Side-chain substitutions in a minibinder against Immunity protein 30

The target was Immunity protein 30 from Pasteurella, with the sequence: MQQILLKINNFNIDTTIDDYDIDVTEFFDEIALDLEEIDPLTEQQKKDLIDALFGFIECNPSDMQEDFSFIHLIESIDAPDYAIYDLKLIEINTKIGSKNTLLLLYRHINSLDVNEKKKYLPLLENIAKNTSYNNEVRELALELYEYQLEN

The starting binder had the sequence: GIPEARAFILMLLKENIEDVEDIRTYHRLIRETVKKFPGISTEEVKKQFRRVLYLNFVLPRPQN

The two are predicted to dock like this:
């Protein structure tokens, strides 16, 4: 586990190279393979890994949320229970607003029954209205909020 | 233009929705769109893919 956390914490995206998004995809596919060797994870290992992956989002360009290798990795750590992941996901979306963390939240919302979705609509609305977040994040949150109201 | 690209993206996503979360499929669909609309930057095509995907398709995380 410590070597995997070190790999994540030391990984830097070089956006000046032509195929950096492929390099990112391959990196997180490799991390997923490394984790298969350590199954099952302890509760503390899950917490540390989720924290490291959210830390990666905070330190890297917002376009990373389209990397399904990353998305599947972070969501798989505490699946199917999600008790640890969901608490951290809600916390990060109330503390720092980013396009990456917002889309992960939206995937959670999409997994809920209609009545449970309603509990998260205020969070989307609050992100859309939070003037400390950049305009792209606020606009995306508003679009997602309005889509949920209509459907 | 952008509206025509969005319509093309929607068509591609409808045809490939079962596999869209396979990153190789996702990258391929982006490349096809960039080739079809050479006047639109790759970054703008990626932005339009995000918008069309998340506003037109329900992509929940695994439940079990």
């Amino acid at each position: 586990m410590q070597q995997i956390l070190l790999k994540i914490n030391n990984f830097n995206i070089d956006t000046t190279i032509d195929d950096y998004d492929i390099d990112v995809t391959e990196f997180f596919d490799e991390i997923a393979l490394d984790l298969e060797e350590i199954d099952p994870l302890t509760e503390q290992q899950k917490k540390d890994l989720i924290d490291a992956l959210f830390g990666f989002i905070e330190c890297n360009p917002s376009d990373m949320q389209e990397d399904f290798s990353f998305i599947h990795l972070i969501e798989s750590i505490d699946a199917p229970d999600y008790a640890i992941y969901d608490l951290k996901l809600i916390e990060i979306n109330t503390k720092i607003g980013s396009k990456n963390t917002l889309l992960l939240l939206y995937r959670h919302i999409n997994s809920l029954d209609v009545n449970e979705k309603k509990k998260y609509l205020p969070l989307l609305e609050n992100i859309a209205k939070n003037t400390s977040y950049n305009n792209e994040v606020r606009e995306l949150a508003l679009e997602l909020y309005e889509y949920q109201l209509e459907n | 233009g952008i509206p025509e690209a969005r319509a093309f993206i929607l068509m591609l996503l409808k045809e490939n929705i079962e596999d869209v979360e396979d990153i190789r499929t996702y990258h391929r669909l982006i490349r096809e769109t960039v080739k079809k609309f050479p006047g639109i930057s790759t970054e703008e095509v990626k932005k339009q893919f995000r918008r069309v995907l998340y506003l037109n398709f329900v992509l929940p995380r695994p439940q079990n």

All structures and effects on binding described here were predicted by computation, and none was measured.

The first candidate carried R61S. In the starting binder, which served as the initial reference, loop residue R61 formed a salt bridge with target D86, hydrogen-bonded to target H108 and lay against target Y82. The candidate ranked far worse. It could not be placed reliably on the target, but serine presumably lacked both the reach and the charge to stand in for arginine.

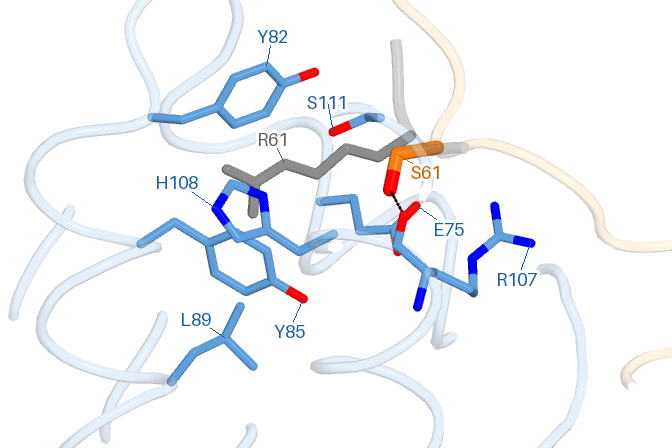
R61S near target Y82, R107 and H108, with the old side chain in gray, the new one in orange and target residues in blue. Only one of the repeated predictions is pictured each time, with dashes for its possible hydrogen bonds; the discussion ignores those that don't recur across predictions.

The next candidate combined R61L with Q63M, which replaced a loop glutamine that hydrogen-bonded to target S111. Predicted binding was far weaker, again with no dependable model of the complex. The mutations were not tested separately, although losing the arginine's polar interactions was a plausible cause.

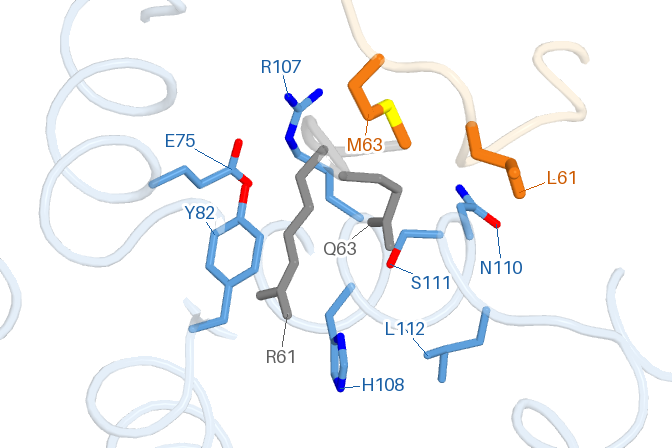
R61L and Q63M laid onto the reference pose, near target Y82, H108 and S111.

In helix 3 of the binder, R50N replaced an arginine that touched target E66 but sat close to the like charge of target K99. The ranking was essentially unchanged, and the reference was kept. N50 made no lasting contact with the target, so relief from repulsion may have offset the lost packing.

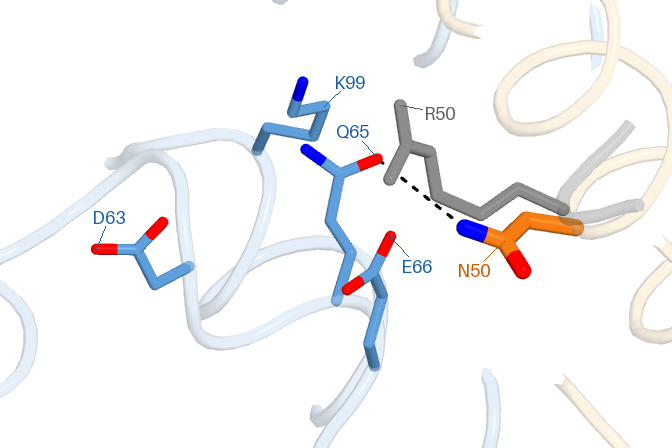
R50N with target Q65, E66 and K99.

R50F put an aromatic ring in place of the same arginine beside target E66 and K99. Predicted affinity rose, and this candidate became the reference. F50 rested against target E66 and L103. Phenylalanine probably succeeded where asparagine had not because it removed the positive charge while still filling the space.

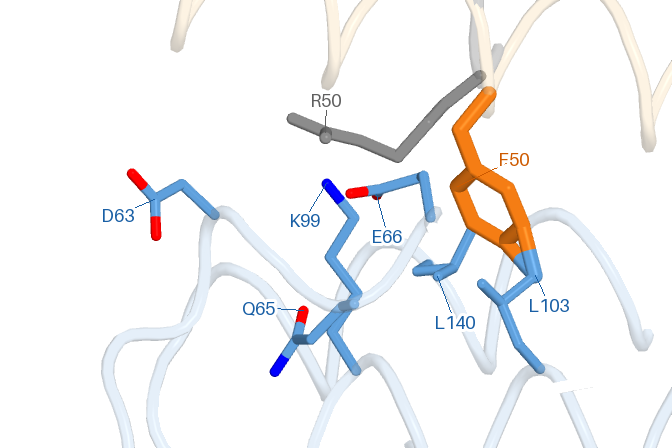
R50F with target E66, K99 and L103.

I23Y and R61M were then introduced together. Binder I23, in helix 2, touched target T25, D67 and F68, while R61 held its bonds to target D86 and H108. The pair ranked worse. Y23 touched only T25, and M61 lay along target E75, Y82, Y85, R107 and H108 without the arginine's salt bridge or hydrogen bonds. Either loss could have been responsible.

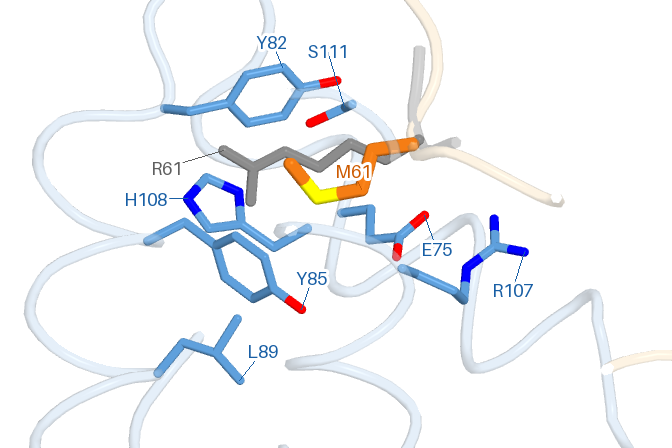
R61M among target E75, Y82, Y85, R107 and H108.

I23S placed a small polar side chain where isoleucine had met target T25, D67 and F68. Predicted binding was far stronger, and the mutation joined R50F in the reference. S23 hydrogen-bonded to T25 and D67 while still touching F68, and binder R24 gained a salt bridge with target D29. The smaller residue may have let helix 2 settle more closely against this acidic surface.

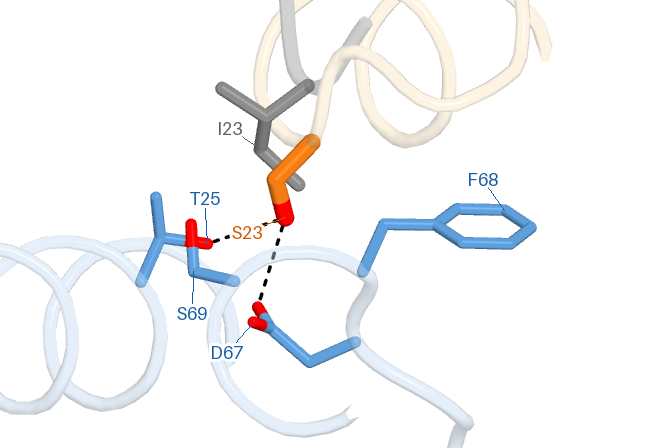
I23S with target T25, D67, F68 and S69.

Further along helix 2, I30W enlarged a residue that only grazed target Q65. The mutation was predicted to impair binding. W30 made fuller contact with Q65, but binder K46 lost its hydrogen bond to that residue and the contacts of binder S23 shifted. The bulky ring may have disturbed more than it added.

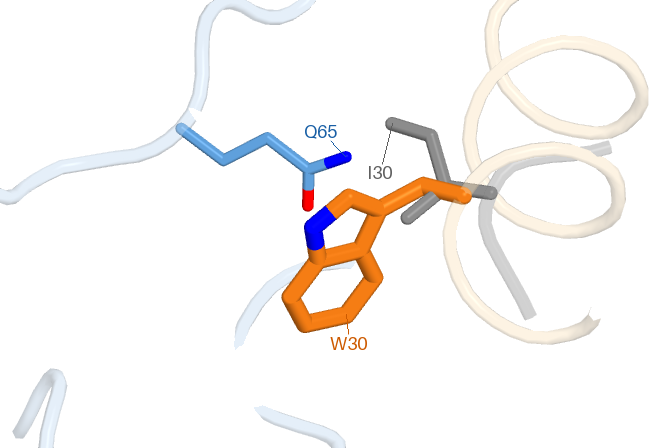
I30W beside target Q65.

P60Y altered the binder's C-terminal loop, where proline rested against target N110 and S111. Predicted affinity fell. Y60 kept both contacts and added a backbone hydrogen bond to target R107, so its own interactions did not explain the decline.

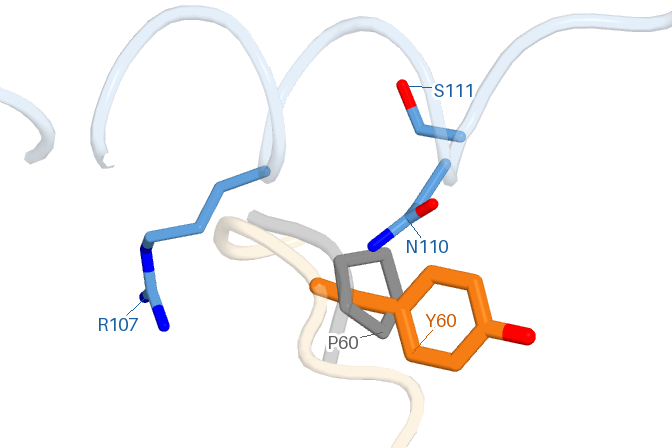
P60Y with target R107, N110 and S111.

Another candidate paired H27D with K47Y. In helix 2, H27 touched target D21 and hydrogen-bonded to target T25, Q65 and D67. In helix 3, K47 touched target E136 and formed a salt bridge with target E139. This candidate ranked far worse. D27 had no stable partner, and Y47 traded the salt bridge for contact with target K99, L103 and L140. Both mutations made the binder more negative opposite acidic residues, a likely penalty that could not be assigned to either alone.

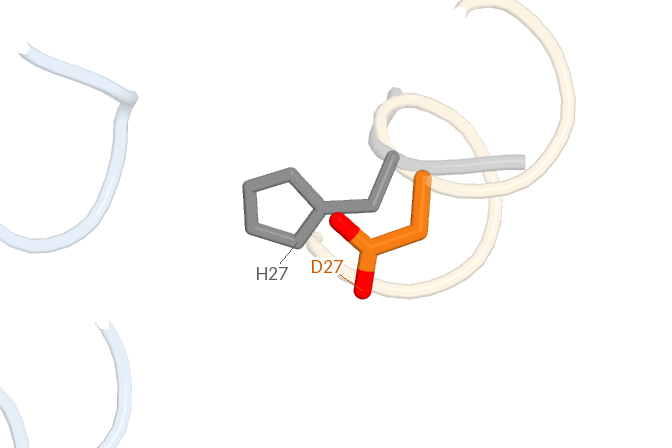
H27D, with the reference binder laid onto the new pose and no target residue near enough to be drawn.

Y54R replaced a helix 3 tyrosine that nestled against target L103 and Y106. Predicted binding was weaker. R54 formed salt bridges with target E66 and E143 and touched target L140, but no longer met L103 or Y106. Charged groups must shed water to pair, and the new bridges probably did not repay the loss of a ring on this hydrophobic patch.

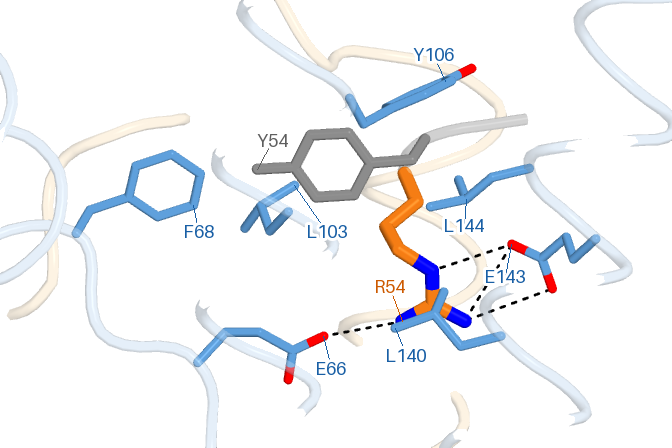
Y54R among target E66, L103, Y106, L140 and E143.

At the neighboring position, L55H replaced a leucine that contacted target E143 and Y147. It ranked worse than the reference. H55 retained only Y147, and binder V58 lost contact with target N110, suggesting a looser fit around the end of helix 3.

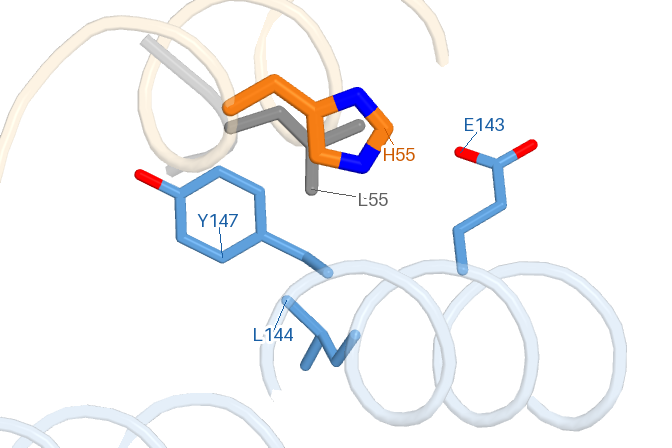
L55H with target E143, L144 and Y147.

L59S shortened a loop residue that merely brushed target R107 and N110. Predicted affinity fell. S59 still brushed R107, and so small a change in contacts offered little explanation. The leucine may have helped to shape the binder's own loop.

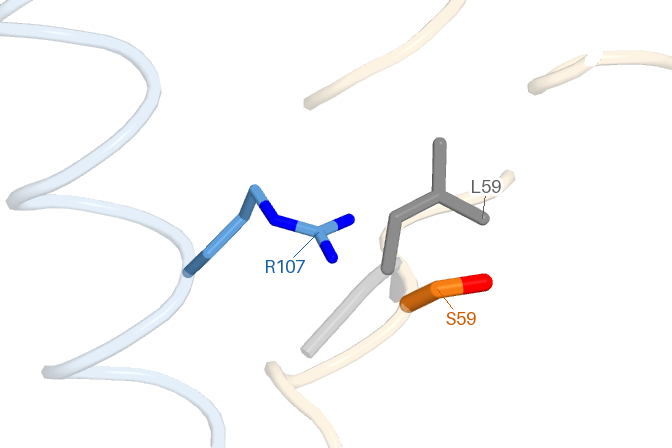
L59S beside target R107.

L53K introduced a charge into helix 3 where leucine leaned on target F68. The result was far weaker predicted binding. K53 still reached F68, although binder S23 lost its contact with that ring and its hydrogen bonds to target T25 and D67. The likeliest cost was that of confining a charged amine at a hydrophobic site.

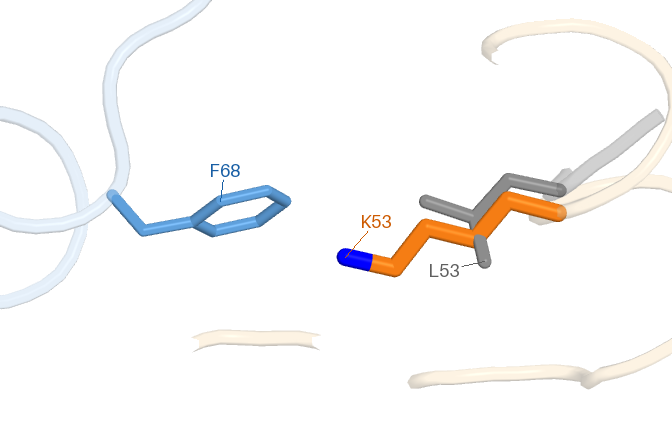
L53K beside target F68.

In helix 2, Y26H replaced a tyrosine that hydrogen-bonded to target E66 and touched both E66 and F68. The candidate ranked better and became the reference. H26 kept only F68. Binder S23 exchanged its hydrogen bonds to target T25 and D67 for one to the F68 backbone, binder H27 reached target I22, and binder K46 formed a salt bridge with target D21. The smaller ring may have allowed a more favorable seating of both helices.

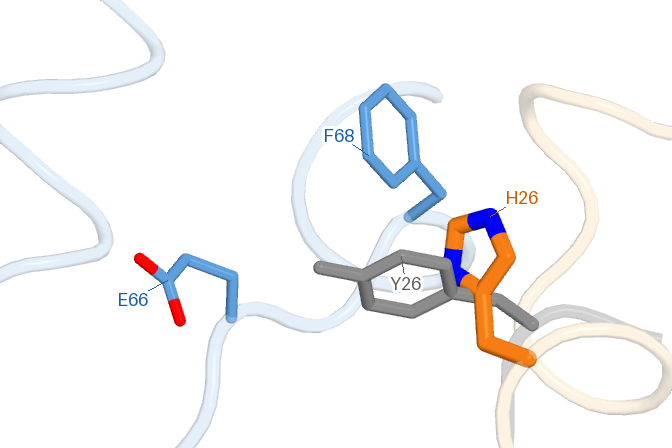
Y26H with target E66 and F68.

S23Y then enlarged the serine that touched target T25 and bonded to the backbone of target F68. This was predicted to impair binding severely. Y23 kept only the T25 contact, while binder R24 lost its contact with T25 and binder H27 its hydrogen bond to it. Together with the comparison of isoleucine and serine, this suggested that the site had little room.

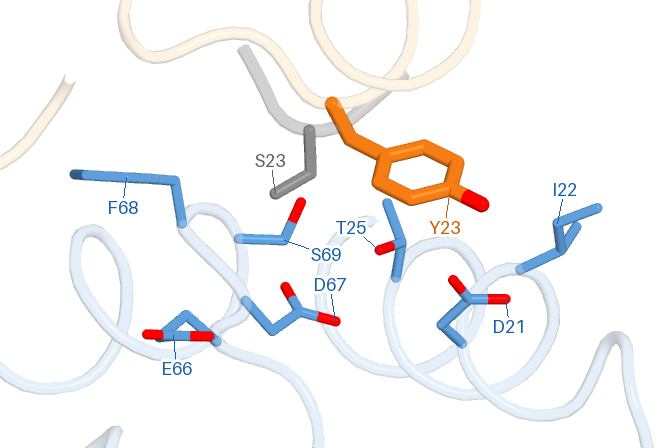
S23Y among target D21, T25, D67 and F68.

P60G removed the proline ring that lay against target N110 and S111. The candidate ranked worse. G60 only skimmed target R107 and N110, and nearby loop contacts rearranged. Lost packing and greater flexibility were plausible costs, though packing alone could not account for this position, since tyrosine had preserved it and also ranked worse.

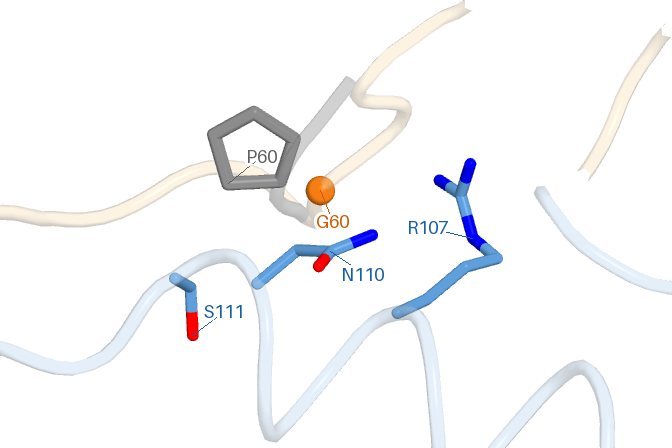
P60G with target R107, N110 and S111.

L55K and P60K were made together. In the current reference, L55 had no persistent target contact, and P60 still touched target N110 and S111. The pair was predicted to improve binding and was retained. K55 lay against target Y147. K60 kept the proline's contacts and added a backbone hydrogen bond to target R107, while binder R61 gained contact with target E75. Extra positive charge may have suited the acidic target. Because Y60 had made the same contacts as K60, and neither lysine was tested alone, the gain could be credited only to the pair.

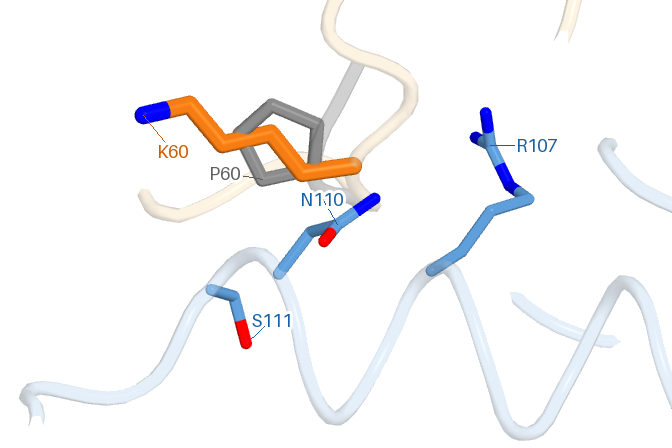
P60K with target R107, N110 and S111.

This candidate was the best overall. It carried I23S, Y26H, R50F, L55K and P60K, ranked far better than the starting binder, and had a confidently predicted interface. Its sequence was: GIPEARAFILMLLKENIEDVEDSRTHHRLIRETVKKFPGISTEEVKKQFFRVLYKNFVLKRPQN

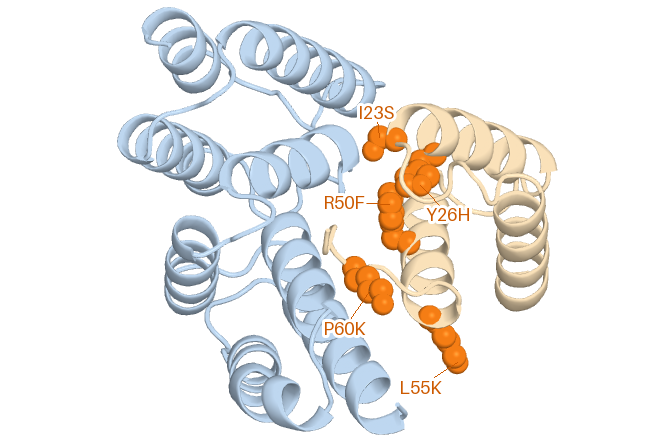
The final complex, with the target in pale blue, the binder in pale orange and the side chains that differ from the start as orange spheres.

Taken together, the predictions favored a binder that covered the target's hydrophobic patches and offered positive charge to the acids around them. On helix 3, this meant leucine at 53 against target F68, tyrosine at 54 against target L103 and Y106, and an uncharged ring at 50 beside target Q65 and E66. On helix 2, they favored a small serine at 23 and histidine at 26, with H27 retained near target D21 and T25. In the binder's loop, they favored arginine at 61, reaching target D86 and H108, and leucine at 59. Lysines at binder positions 55 and 60 were favored as a pair.

The predictions argued against bulky aromatics at binder positions 23 and 30, positive charge at 53 or 54, histidine at 55, and glycine or tyrosine at 60. They also disfavored an acid at 27 combined with the loss of K47, and every candidate that gave up R61.